# Fitting a nanobody to a carrier domain

A serine on the target, Carrier domain-containing protein, sits against the first binding loop (CDR1) of a nanobody and hydrogen-bonds to its backbone. All structures and outcomes here come from computation, with nothing measured in the lab.

Target sequence: MPFQPEEVRETVLGIIQQLAPEPERFDSAKDLNLVNDLGFHSLALLELAFAIEDDFDLPPIDEETGRGIQTTEQVLEYVLGQLAEQDELVSP

Starting nanobody: QLQLVESGGGLVQAGGSMRLSCAASRNDGILSMGWHRQAPGKQRELVAKIWFSRLKYADSVKGRFTISRDNTKNTVYLQMNSLKVEDTAVYYCAAFDLATNEDYWGQGTQVTVSS

Structure prediction before any mutation:
């Protein structure tokens, strides 16, 4: 069953909020840096990647793509792009 | 700034074993760590890497080399078994830091395998 884009946004941001080591700065209306704003260290980033991949049934992210993902909105853009590529995202 | 310090290199006879270590000055935001090597007259090549919990090895070292990471010590190890003269090179530790979006390199450690 395809995902709605707003459903994807809510789920992605919820996972980030739940896993953030420093969640006090979390604000779903802002594009926040995972490391600098939310305190993600190496283990927390791994847990985030697993949670996202498991929740959306995505393949493991490759290093080249992962190197370009630094912020909350970039995580969302990645997931949306993957779901659209797999024809699992409802088009507007 | 991320600093990487290698240790453990030296001279070893073919068929022998050696373990390299690389300590990073911090662990926040480090997504991958690994080892590259450069033999005289050749380009630097990947030997082994850990990306998250996933391992990658050069074909020439599969079954002989093992990479592992201790996140509590910000350290990556390369266990090298069944060493061959062709493994002779300067071995460099490398890490990718998401916080700076840059690759960092150690100064390198010489591994020499004698016949």
């Amino acid at each position: 069953m395809p995902f709605q884009p707003e459903e994807v946004r809510e789920t992605v941001l919820g996972i980030i909020q739940q896993l953030a080591p420093e969640p006090e700065r979390f604000d779903s209306a802002k594009d926040l840096n995972l490391v600098n704003d939310l305190g993600f260290h190496s283990l927390a980033l791994l847990e985030l990647a697993f949670a996202i991949e498991d929740d959306f049934d995505l393949p493991p992210i490759d290093e080249e793509t992962g190197r370009g993902i630094q912020t909350t909105e970039q995580v969302l853009e990645y997931v949306l792009g993957q779901l659209a590529e797999q024809d699992e995202l409802v088009s507007p | 700034q991320l600093q990487l310090v290698e240790s453990g290199g030296g001279l070893v006879q073919a068929g022998g074993s050696m373990r390299l270590s690389c300590a990073a000055s911090r662990n926040d935001g480090i997504l991958s760590m690994g080892w590259h090597r450069q033999a005289p007259g050749k380009q630097r090549e990947l030997v082994a890497k850990i990306w998250f919990s996933r391992l990658k090895y050069a074909d020439s070292v599969k079954g002989r080399f093992t990479i592992s990471r201790d996140n509590t010590k910000n350290t990556v190890y390369l266990q090298m078994n069944s060493l061959k003269v062709e493994d002779t090179a300067v071995y460099y530790c490398a890490a990718f830091d998401l916080a700076t979006n840059e690759d960092y390199w150690g100064q390198g450690t010489q591994v020499t395998v004698s016949s």

Each mutant is built on the best design so far, the incumbent, and compared with it. Residues are the nanobody's unless marked as the target's.

## CDR3 against target R67 and Q70

What is the verdict on N101Y, which replaces an asparagine that touches and hydrogen-bonds to target Q70? Unfavourable: predicted binding goes down, and N101 stays. The mutant has no reliable placement, perhaps because tyrosine is too bulky to reproduce that short polar link.

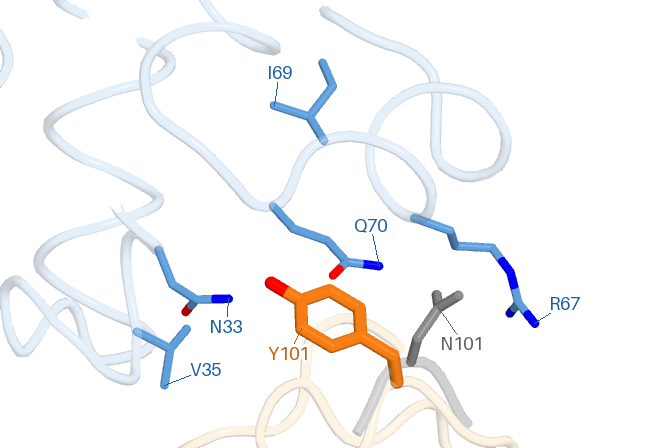
N101Y near target R67 and Q70, with the old side chain gray, the new one orange and target residues blue. Throughout, dashed lines are the polar contacts of just the one model drawn; the text goes by what most predictions agree on, which may be fewer bonds.

Does L98H deserve priority, given that the leucine rests against target V35, L45, R67 and Q70? Not particularly: predicted binding is about the same, and the incumbent stands. Histidine touches target R67, I69 and Q70 and hydrogen-bonds to the backbone of target I69, which may offset the lost hydrophobic contacts.

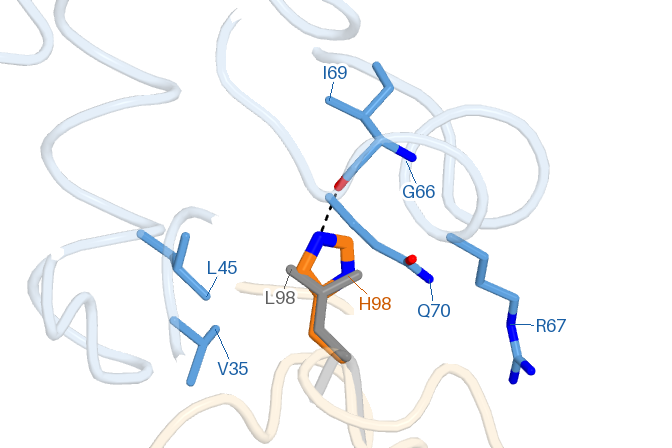
L98H among target V35, L45, R67, I69 and Q70.

How do F96W and L98F look together, replacing a ring that lies against target R67 and that same leucine? Promising: modelled binding improves, and both are kept. W96 still meets target R67, while F98 touches target L34, V35, L45, I69 and Q70. Target S42 gains a hydrogen bond from the G29 backbone and loses one from framework R69, and A99 leaves target V35. Larger rings may cover this surface better, though neither change can be credited alone.

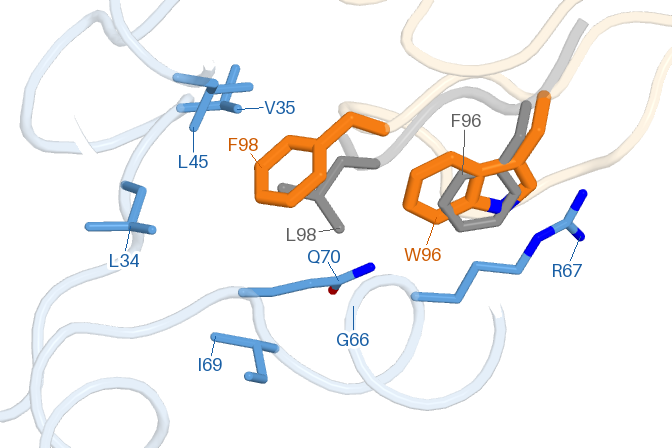
F96W and L98F with target L34, V35, L45, R67, I69 and Q70.

## Hydrophobic surfaces facing CDR2 and CDR1

Imagine the incumbent with only F52M, in CDR2, where phenylalanine touches target L45 and L46. How would affinity compare? It is predicted to be higher, and M52 carries forward. Methionine lies against target L46 and A49; its flexible chain may follow this helix better than a rigid ring.

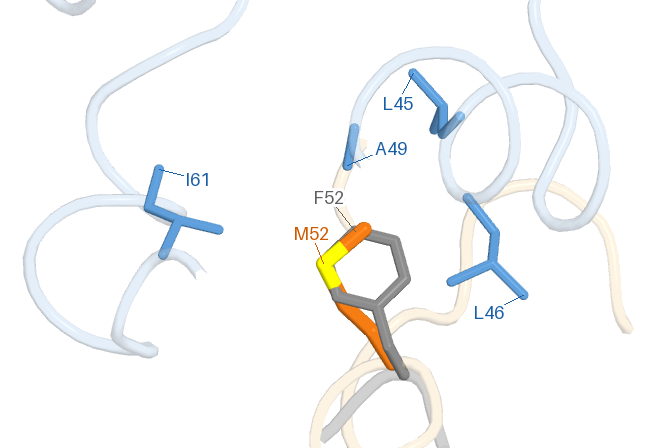
F52M beside target L45, L46 and A49.

Is G29L bad news, at a CDR1 glycine whose backbone hydrogen-bonds to target S42? No, it is good news for predicted binding, and this mutant becomes the incumbent. Leucine keeps the bond and reaches target V35, although F98 loses touch with target L34. The added hydrophobic contact probably explains the gain.

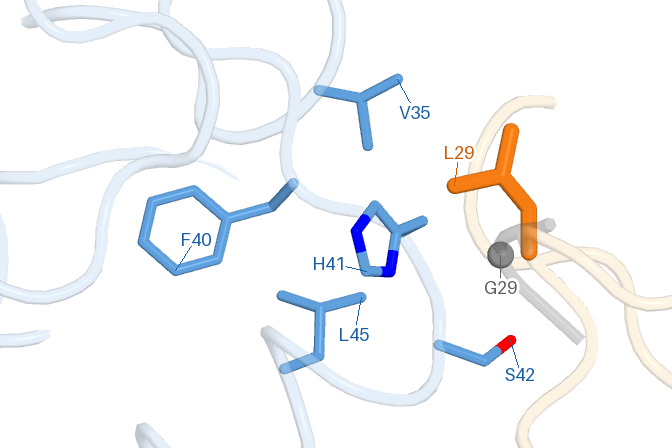
G29L near target V35 and S42.

What verdict does S53V earn, where a CDR2 serine only grazes target L46 and F50? Neutral: computed binding is flat, so S53 stays. Valine settles against both residues, and the contacts do not explain why this brings no benefit.

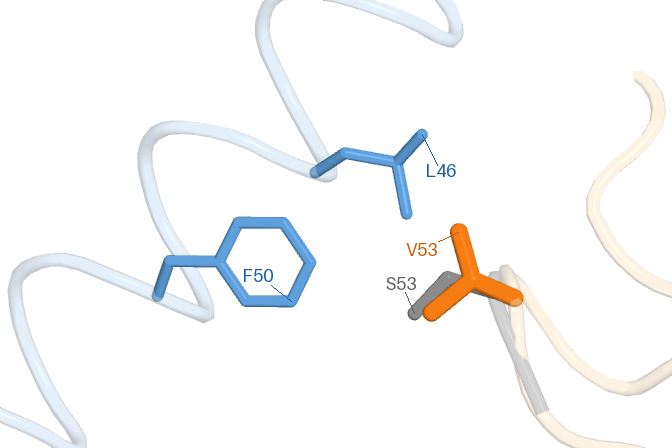
S53V beside target L46 and F50.

## The CDR3 rings

Should W96E with F98N be a priority, replacing the tryptophan on target R67 and the phenylalanine on target V35, L45 and Q70? No: predicted binding falls steeply, and both rings stay. No dependable binding arrangement emerges. Glutamate could in principle pair with arginine, but losing so much nonpolar surface likely outweighs any attraction.

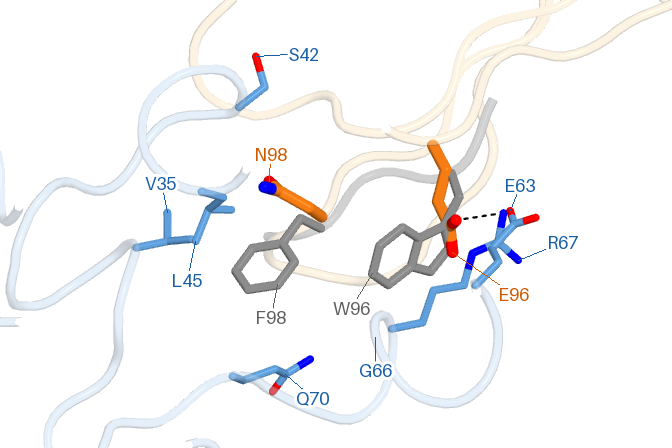
W96E and F98N with target V35, L45, R67 and Q70.

## Around target S42 and E63

How does I30H look, at a CDR1 isoleucine whose backbone hydrogen-bonds to target S42? Very poor: modelled binding deteriorates sharply, and I30 stays. Histidine only brushes target S42, the nanobody shifts, and L31 leaves target L45. R54 gains a salt bridge to target E53, W96 meets target E63, and K49 moves away from the like-charged target R67, without making up the loss. A polar ring may disturb the loop's shape.

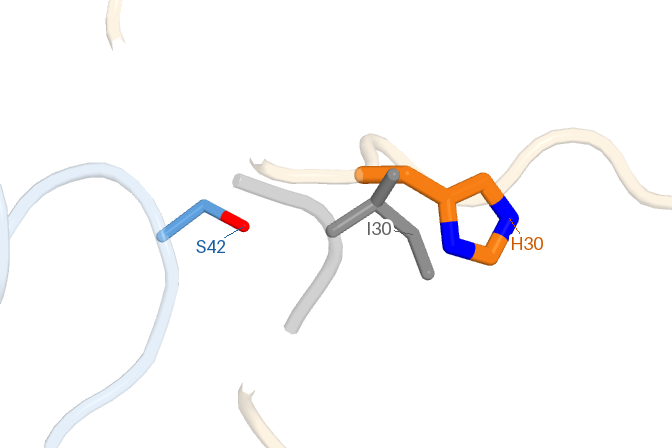
I30H beside target S42.

Suppose that isoleucine undergoes I30L instead. How would affinity compare? It is expected to be roughly unchanged, and the incumbent stands. Leucine also gives up the bond and just skims target S42. That loss alone therefore seems unlikely to explain the histidine result; an aliphatic side chain may matter more.

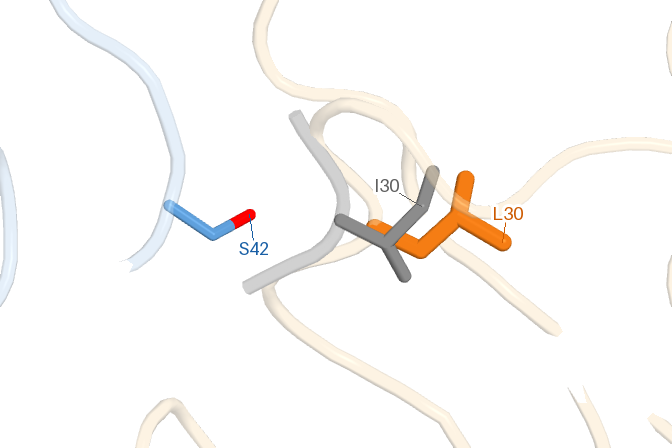
I30L beside target S42.

Is D28E with S32P bad news, when the D28 backbone hydrogen-bonds to target S42 and S32 bonds to target E63? Yes: predicted binding is far weaker, and neither is kept. The mutant cannot be placed with confidence. Proline removes a hydroxyl and constrains the backbone, a plausible cause, but its effect cannot be separated from that of D28E.

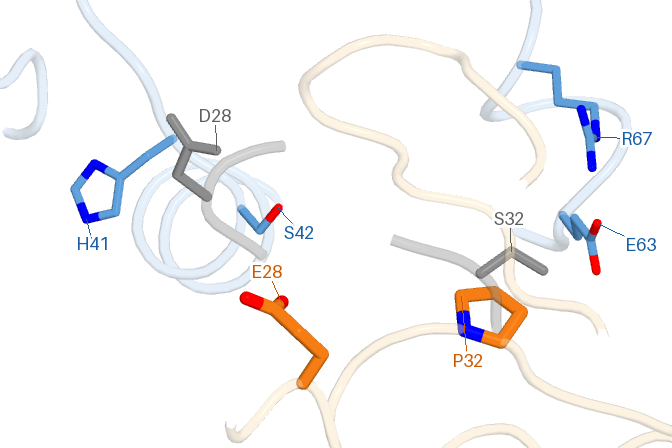
D28E and S32P with target H41, S42 and E63.

What is the verdict on L29N with W96F, where leucine touches target V35 and bonds through its backbone to target S42, and tryptophan leans on target R67? Unfavourable: computed binding goes down, and the incumbent stays. Those contacts all persist, and N29 adds a hydrogen bond to the backbone of target F40. Less hydrophobic surface at either position may be responsible.

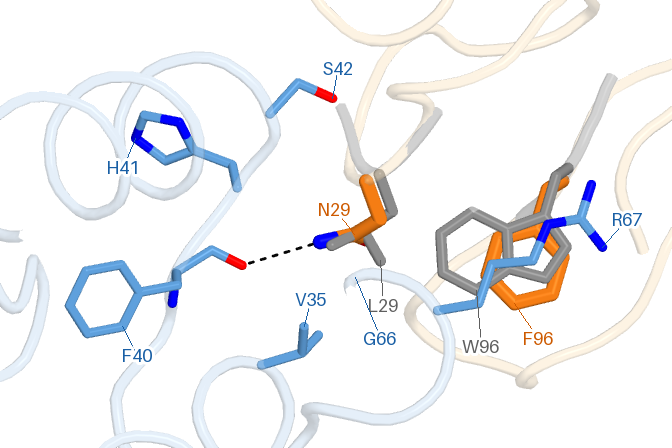
L29N and W96F with target V35, F40, S42 and R67.

## CDR3 and neighbouring CDR1

Does A99G merit priority, at a CDR3 alanine that now has no lasting target contact? Yes: predicted binding rises, and G99 joins the incumbent. Glycine has no lasting contact either, so the contacts offer no explanation. Extra backbone freedom might help the loop settle.

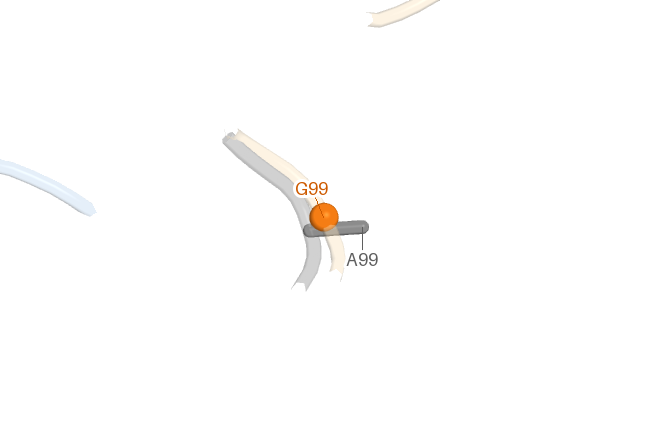
A99G, with no target residue close enough to draw.

How does S32H look, replacing the CDR1 serine that hydrogen-bonds to target E63? Very poor: modelled binding drops greatly, and S32 stays. Histidine touches target E63 without the bond, M52 loses target A49, and K49 moves away from target R67. The position seems to need a small hydrogen-bond donor.

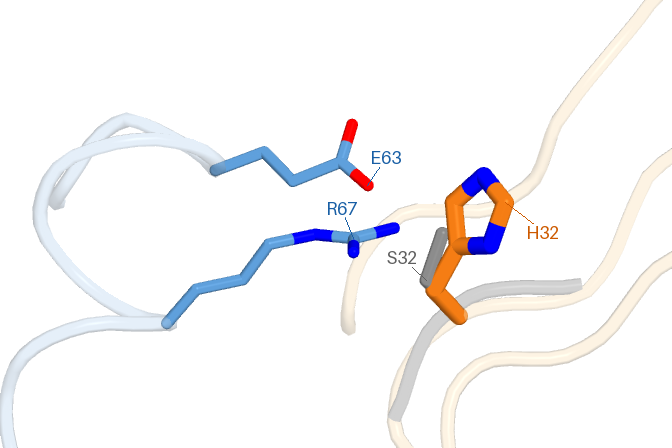
S32H near target E63 and R67.

Picture I30Y with W96D, altering the residue whose backbone bonds to target S42 and the ring on target R67. How would affinity compare? It is predicted to be far lower, and both are dropped. No trustworthy arrangement of the complex emerges. A bulky ring at 30, a missing ring at 96, or both could be responsible.

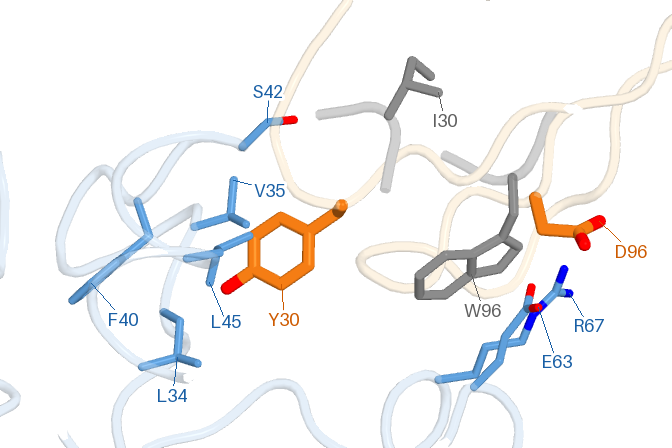
I30Y and W96D, laid onto the incumbent's pose, with target S42, E63 and R67.

## CDR2 and the loop around target I61

Is K56E bad news, reversing a CDR2 charge that has no persistent target contact? It is neither good nor bad: predicted binding holds about level, and K56 stays. Glutamate also finds no steady partner, probably lying too far out to matter. K49 no longer sits near target R67, with no evident benefit.

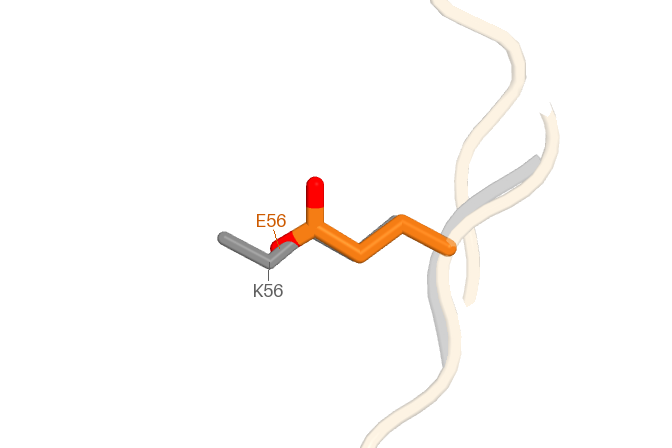
K56E, with no target residue near enough to show.

What verdict suits W51N with S53N, where tryptophan hydrogen-bonds to the backbone of target I61 and covers target D62, E63 and G66, while serine grazes target L46 and F50? Strongly unfavourable: computed binding plunges, and the incumbent stands. N51 touches only target E63, and N53 scarcely reaches target L46. The nanobody shifts, breaking the bonds from L29 to target S42 and S32 to target E63, and separating K49 from target R67. Losing the broad indole ring is a likely cause, though neither change is tested alone.

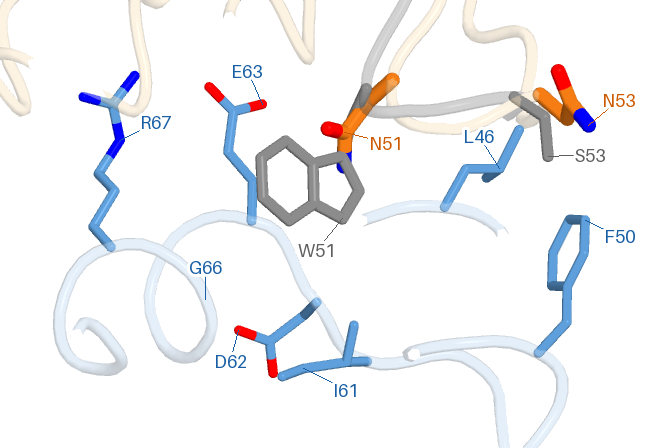
W51N and S53N with target L46, F50, I61, D62, E63 and G66.

## The whole interface

The best design carries G29L, F52M, F96W, L98F and A99G. It is predicted to bind far better than the starting nanobody, with a confidently modelled interface.

Final sequence: QLQLVESGGGLVQAGGSMRLSCAASRNDLILSMGWHRQAPGKQRELVAKIWMSRLKYADSVKGRFTISRDNTKNTVYLQMNSLKVEDTAVYYCAAWDFGTNEDYWGQGTQVTVSS

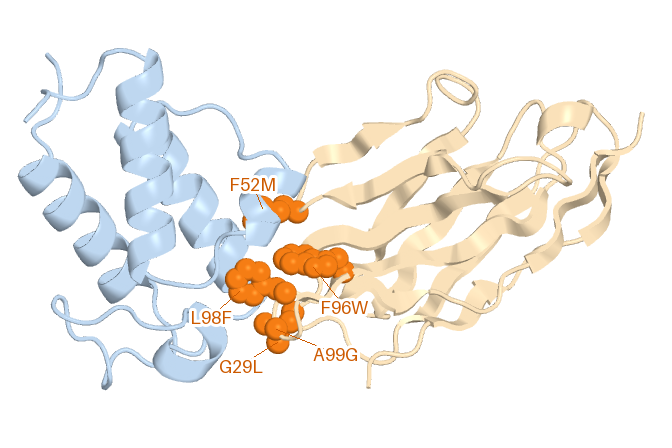
The final complex, with the target pale blue, the nanobody pale orange and side chains that differ from the start as orange spheres.

The predictions favour a CDR1 backbone that holds target S42 through positions 27 to 30, with leucine at 29 against target V35 and an aliphatic residue at 30. Target E63 takes a hydrogen bond from the small S32 and a salt bridge from K49. In CDR2, they favour keeping tryptophan at 51 along target I61 to G66, and flexible methionine at 52 against target L46 and A49. In CDR3, they favour tryptophan at 96 on target R67 together with phenylalanine at 98 on target V35 and L45, plus glycine at 99 and asparagine at 101. D103 supplies a salt bridge to target R67.

They argue against histidine at 30 or 32, tyrosine at 101, and combinations that trade the rings at 51, 96 or 98 for small polar or acidic side chains.